The surface covered by the binder was a largely hydrophobic face of one target helix, together with a neighbouring loop and the end of a second helix, with charged side chains around the rim. The target was a response regulator of citrate/malate metabolism from Arcicella, possibly just one domain of it, and the binder was a 63-residue minibinder.

Target sequence: MDSYGILYENTILENQLIDYLDRITFLKREWSGSFDDVEKFLHEKPVDLLFISVESPPQEMIVLLEKLAFSNNTIVISSPKALPNFEKTLTPCIIEYIIRPLTFELVVSAIMKYSMKYD

Starting binder: QSLLERVERAFRRAFRAVMKQAMEELERMRGLSPEEKDERLEAILEKFQRRFKDAERAIRRLQ

All structures and effects described here came from comparing computed models, not from measurement.

At the start, the binder's first helix laid F11, F15, M19 and M23 across a patch that included target F26, V108, I111 and M112, while binder R13 and R16 formed salt bridges with target D119. The second helix placed D38, L41, E42 and L45 around target F104, and Q49 against the target loop. Each candidate carried one swap and was compared with the template, meaning the best design up to that point.

Predicted affinity for the M23->L candidate stayed about the same. In the first helix, methionine had lain against target E105, V108, S109 and M112. Leucine kept these neighbours except V108, which binder L41 picked up, while binder F15 lost V108 and M112, and R16 lost M112. Another hydrophobic side chain of similar size was apparently tolerated, but with no gain the template kept methionine.

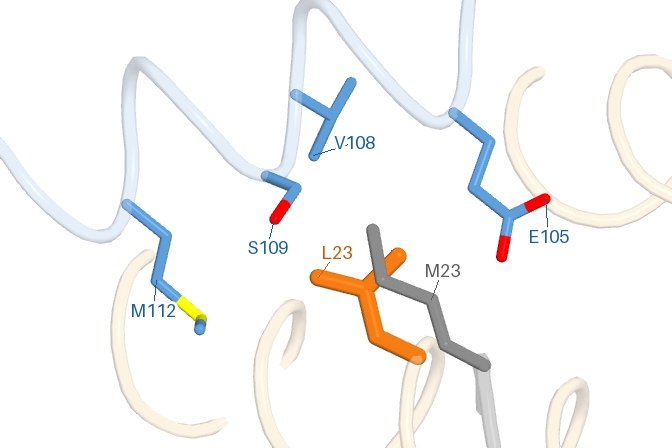
M23->L beside target E105, V108, S109 and M112, with the old side chain in gray, the new one in orange and target residues in blue. The close-ups each come from a single predicted structure, whose polar contacts are dashed; the text follows the consensus of the predictions, so the two can differ.

For this binder, K20->E was predicted to hinder binding. The lysine, in the first helix, had only grazed target M112. Glutamate made fuller contact there, but binder R16 lost its hydrogen bond to the side chain of target S115. Disturbing that neighbour may have cost more than the added contact returned.

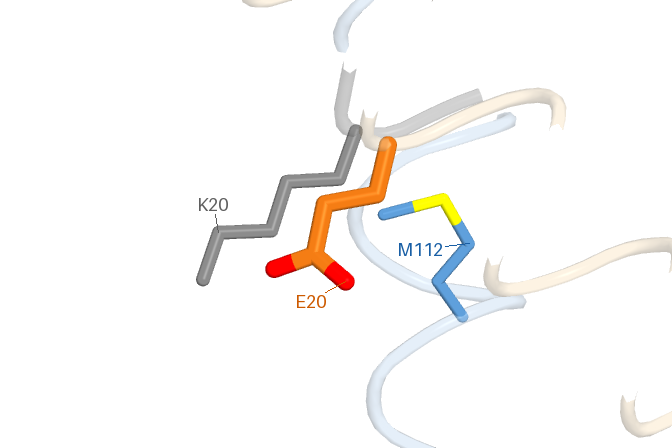
K20->E shown with target M112.

The D38->S candidate was weighed against the template, and its modelled binding was judged far worse. This second-helix aspartate had rested against target T103 and F104 and hydrogen-bonded to the backbone of F104 and E105. Serine hardly reached F104 or E105, and binder F15 and Q49 lost contact with target V108 and F26, respectively. A carboxylate is a good partner for exposed backbone NH groups at the start of a helix, and a short hydroxyl probably could not take over that role.

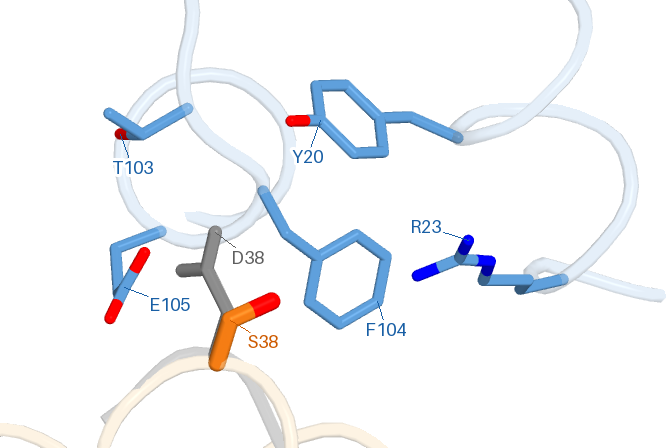
D38->S among target Y20, R23, T103, F104 and E105.

With L45->D, predicted binding deteriorated sharply. Leucine had covered target F104 from the second helix, whereas the aspartate candidate could not be placed on the target with confidence. The likely problem was the cost of stripping water from a charge to set it against an aromatic ring.

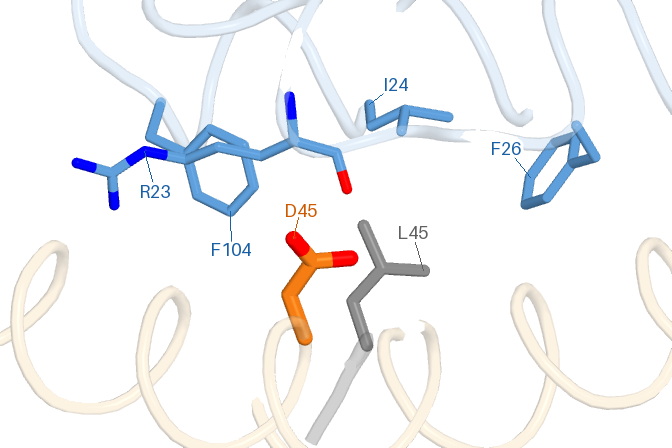
L45->D near target R23, I24, F26 and F104.

In the R13->Y candidate, the modelled interaction with the target was weakened. Arginine in the first helix had formed a salt bridge with target D119. Tyrosine found no consistent partner, and binder F15 slipped off target V108. This acidic edge seemed better served by a flexible positive side chain than by a neutral ring.

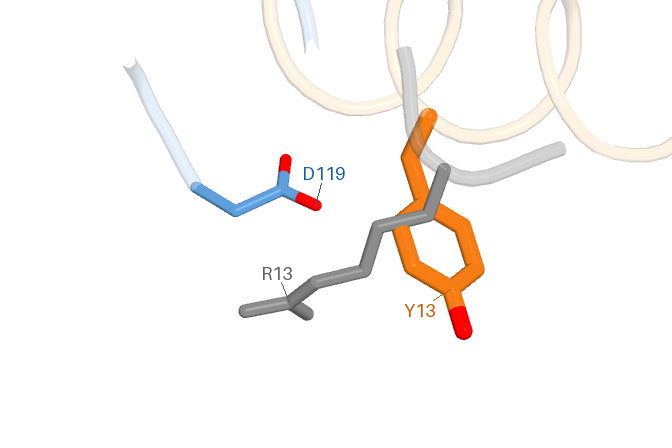
R13->Y shown with target D119.

Computed against the template, M19->I came out negative for binding. Methionine in the first helix had touched target V108, and isoleucine touched both V108 and M112. However, binder F15 lost V108, and binder R16 lost M112 and its hydrogen bond to the S115 side chain. The stiffer, branched residue may have gained its contact at its neighbours' expense.

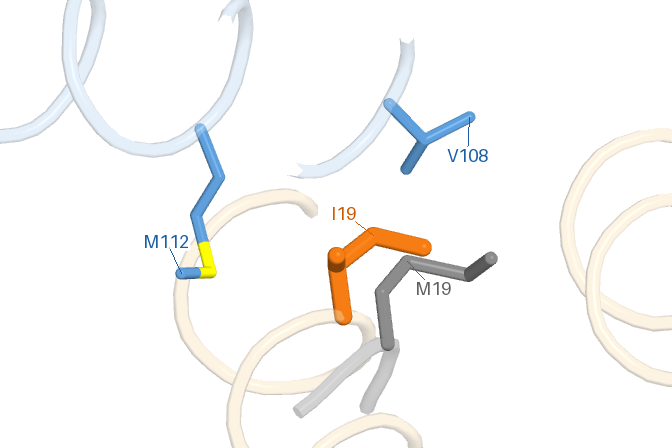
M19->I beside target V108 and M112.

Predicted affinity for the M23->Q candidate fell steeply. Methionine's contacts with target E105, V108, S109 and M112 gave way to a model with no reliable binding arrangement. Glutamine is about as long as methionine but ends in a polar amide. Since leucine had been tolerated, the position appeared to need hydrophobic character more than one exact shape.

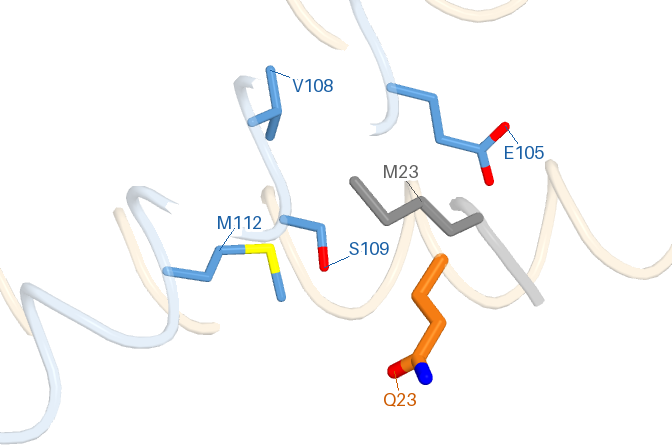
M23->Q laid onto the earlier design's pose, with target E105, V108, S109 and M112.

For this binder, F15->V was expected to hinder binding severely. The ring had reached from the first helix to target F26, V108, I111 and M112, and with valine the placement of the binder became uncertain. Valine is hydrophobic too, but was probably much too small to span that patch.

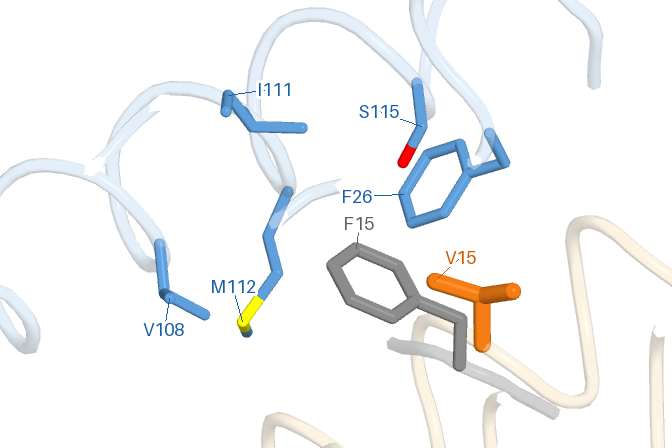
F15->V laid onto the earlier design's pose, with target F26, V108, I111, M112 and S115.

When L41->A was set against the template, its predicted binding was judged much worse. Leucine in the second helix had nestled against target F104 and E105, while alanine yielded no trustworthy model of the complex. Trimming the side chain to a methyl group presumably left a gap beside the target's ring.

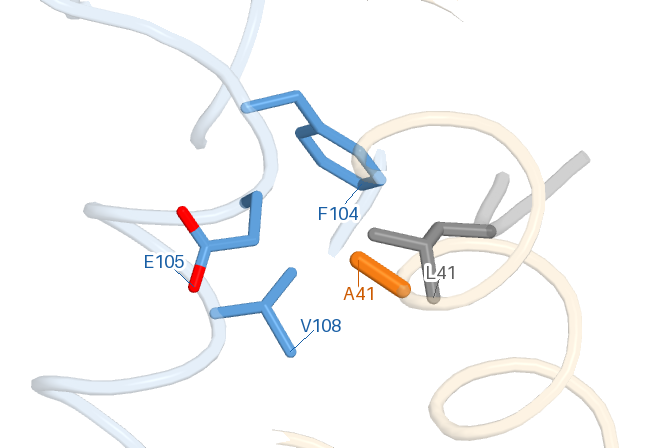
L41->A near target F104, E105 and V108.

With E42->T, predicted binding improved over the template. The second-helix glutamate had touched target R23 and F104 and formed a salt bridge with R23. Threonine gave up F104 but stayed against R23, now through a hydrogen bond. Binder D38 gained a hydrogen bond to target Y20, while losing its T103 contact and its bond to the E105 backbone. These mixed changes did not clearly explain the gain, though they suggested that the salt bridge was dispensable. This candidate became the template.

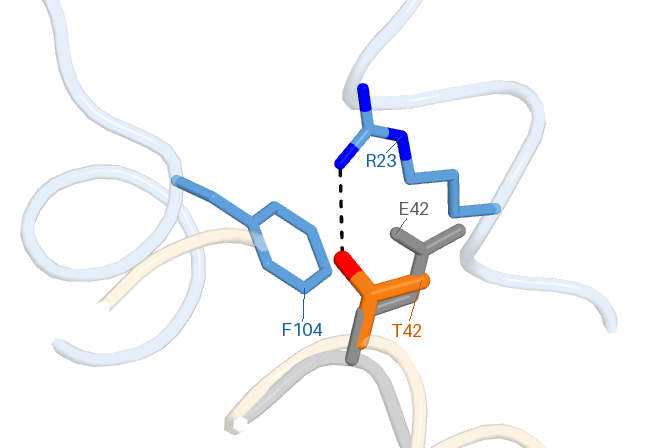
E42->T beside target R23 and F104.

In the L41->I candidate, the predicted interaction was weakened. Isoleucine met target F104 and E105 just as leucine had. Binder D38 even recovered its hydrogen bond to the E105 backbone, and binder F52 reached target F26. The contacts did not account for the decline, although branching close to the backbone may have suited this helical position less well.

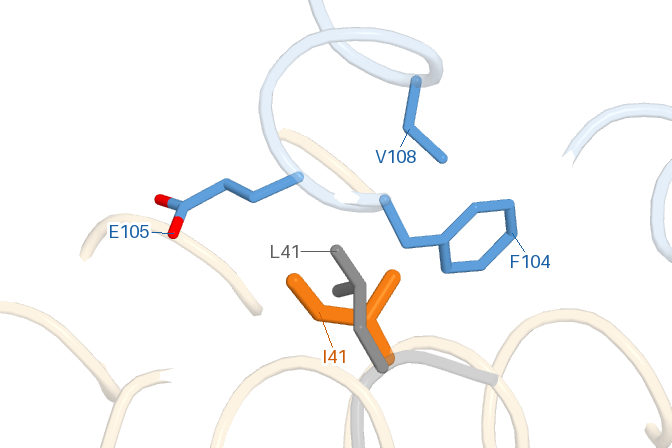
L41->I near target F104, E105 and V108.

Computed against the template, K37->A was strongly negative for binding. This second-helix lysine had only brushed target E105, yet without it the binder had no dependable position on the target. So light a contact explained little. The positive charge may have offset nearby acidic groups, including target E105 and the binder's own E27.

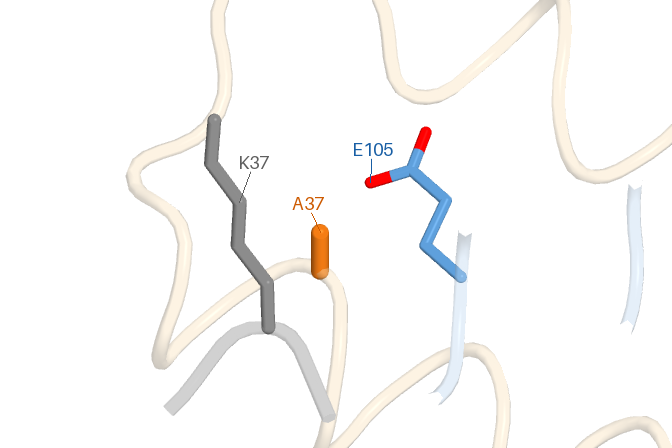
K37->A shown with target E105.

Predicted affinity for the Q49->L candidate dropped a long way. From the second helix, glutamine had hydrogen-bonded to the backbone of target R23 and T25 and to the T25 side chain, while leaning on T25 and F26. With leucine, no convincing arrangement emerged. A hydrocarbon side chain cannot make those bonds, and would probably have left the loop's polar groups without partners.

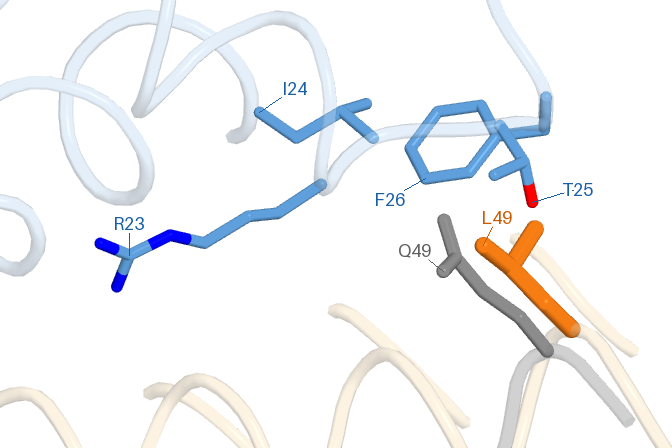
Q49->L laid onto the earlier design's pose, with target R23, I24, T25 and F26.

For this binder, K20->H was predicted to be a major hindrance. Histidine, like lysine, only skimmed target M112. Binder R12 gained a salt bridge with target D2, and binder E27 was no longer close to the like charge of target E105, but binder R16 again lost its bond to the S115 side chain. Both replacements for this lysine shared that loss, hinting at an indirect role, though the contacts did not explain why the penalty here was so large.

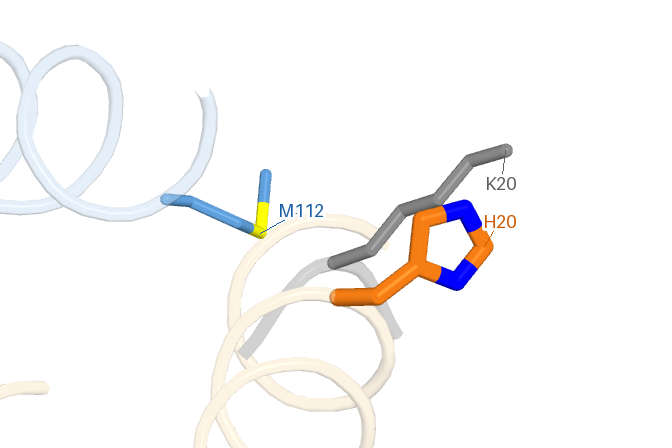
K20->H shown with target M112.

The F15->L candidate was compared with the template, and its computed binding was judged worse. Leucine retained target F26 but gave up V108, I111 and M112, and binder M23 also lost M112. New contacts from binder R16 to target D119, D38 to the E105 backbone and L45 to F26 evidently did not compensate. Together with the valine result, this suggested that the patch needed the breadth of the aromatic ring.

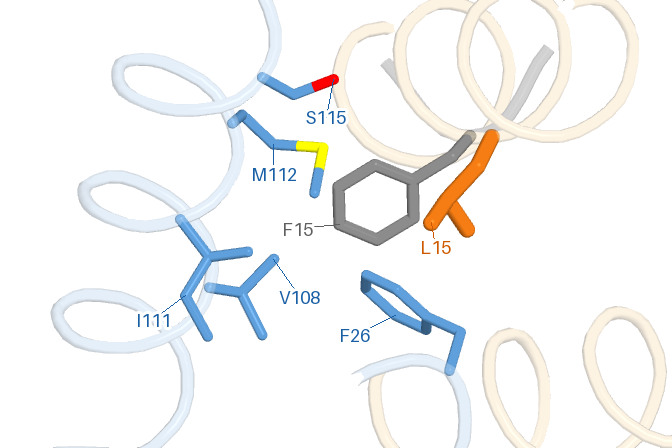
F15->L among target F26, V108, I111, M112 and S115.

With M19->L, modelled binding deteriorated greatly. Like isoleucine earlier, leucine added target M112 to methionine's V108 contact. Binder R16 gained contact with target D119, but binder F15 lost M112, D38 lost its hydrogen bond to target Y20, and T42 lost its packing against target R23. Both branched replacements had cost F15 a contact, so methionine's slim, flexible chain probably fitted this crowded spot better.

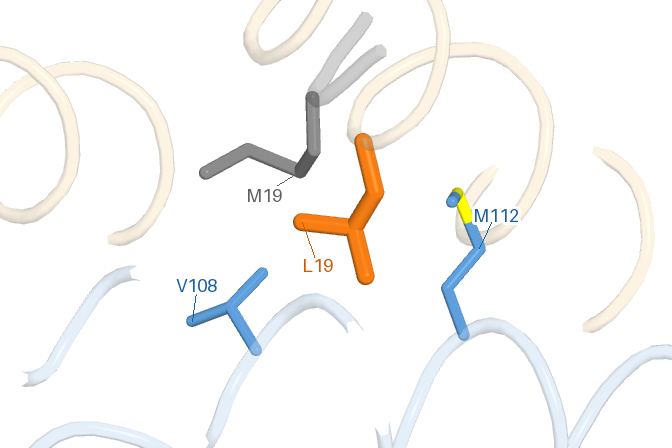
M19->L beside target V108 and M112.

In the F11->D candidate, the predicted interaction was drastically weakened. Phenylalanine in the first helix had lain against target F26, and aspartate left the binding arrangement unresolved. As at binder position 45, a small charged group was probably a poor cover for an aromatic surface.

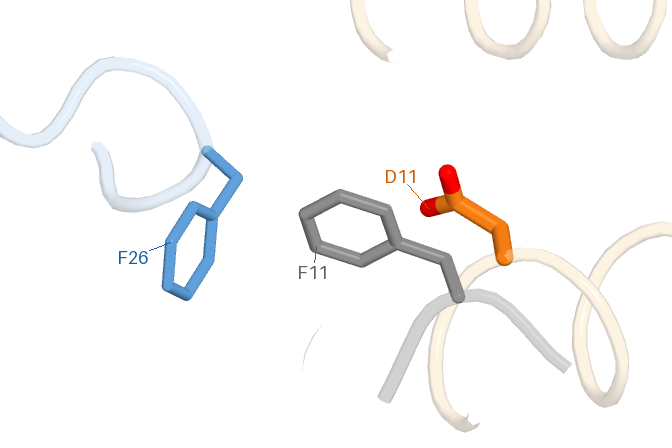
F11->D laid onto the earlier design's pose, with target F26.

Computed against the template, T42->M came out positive for binding. Threonine had touched and hydrogen-bonded to target R23. Methionine dropped the bond but lay against target Y20, R23 and F104 together. Binder M19 gained target M112, M23 gained V108 and D38 regained T103, although D38 lost its bond to Y20. A long nonpolar chain plausibly suited a site lined by aromatic rings and the hydrocarbon stem of an arginine. The swap was carried into the template.

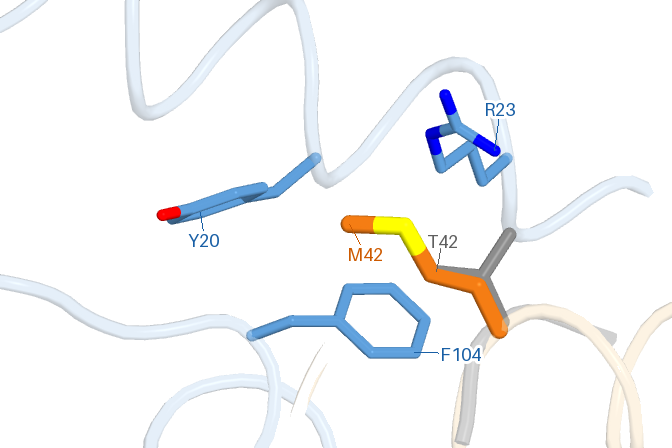
T42->M among target Y20, R23 and F104.

Predicted affinity for the Q49->N candidate went down sharply. Asparagine kept glutamine's hydrogen bonds to target R23 and T25 and its contacts with T25 and F26, but lost I24. Binder F11 left target F26, F15 traded V108 and M112 for Y114 and S115, and R12 gained a salt bridge with target D2. The shorter amide may have held the loop only by pulling the binder out of its hydrophobic fit. With the leucine result, this pointed to a need for both polarity and reach.

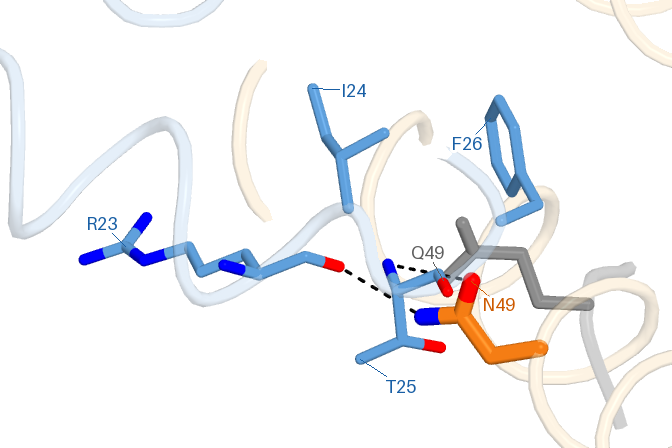
Q49->N beside target R23, I24, T25 and F26.

The best design overall was the T42->M candidate, which differed from the start only by E42->M, reached by way of threonine. Its predicted binding was far better than the starting design's, and its interface was modelled with confidence.

Final binder: QSLLERVERAFRRAFRAVMKQAMEELERMRGLSPEEKDERLMAILEKFQRRFKDAERAIRRLQ

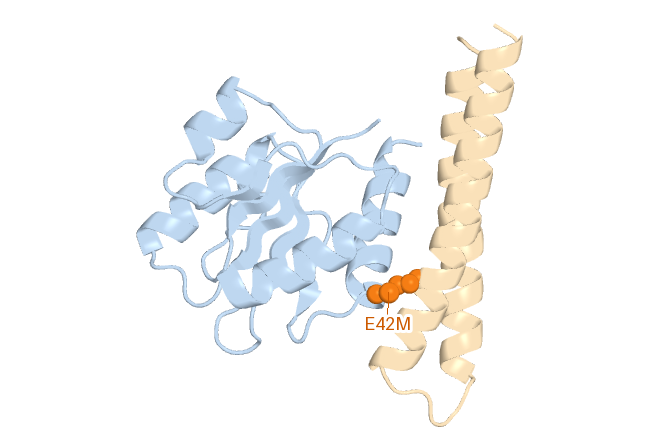
The whole final complex, with the target in pale blue, the binder in pale orange and the changed side chain, M42, as orange spheres.

Taken together, the predictions favored a hydrophobic centre held in place by well-matched polar groups. On the binder's first helix, they favored aromatic F11 and F15 over the patch around target F26, flexible methionine at 19, and methionine or leucine at 23. On the second, they favored L41 and L45 against target F104, and a long nonpolar residue at 42 between target Y20, R23 and F104.

Around that centre, the models preferred binder D38 for the backbone of target F104 and E105, and the full length of Q49 for the loop. Binder R16 engaged target S115 and D119, though it was never swapped. Binder R13, K20 and K37 were also better left positive, despite having no firm contact in the final model. The changes to avoid, by these predictions, were charges or amides in place of the central hydrophobic residues, smaller side chains at 15 and 41, branching at 19, isoleucine at 41, and any shortening or loss of the polar groups at 38 and 49.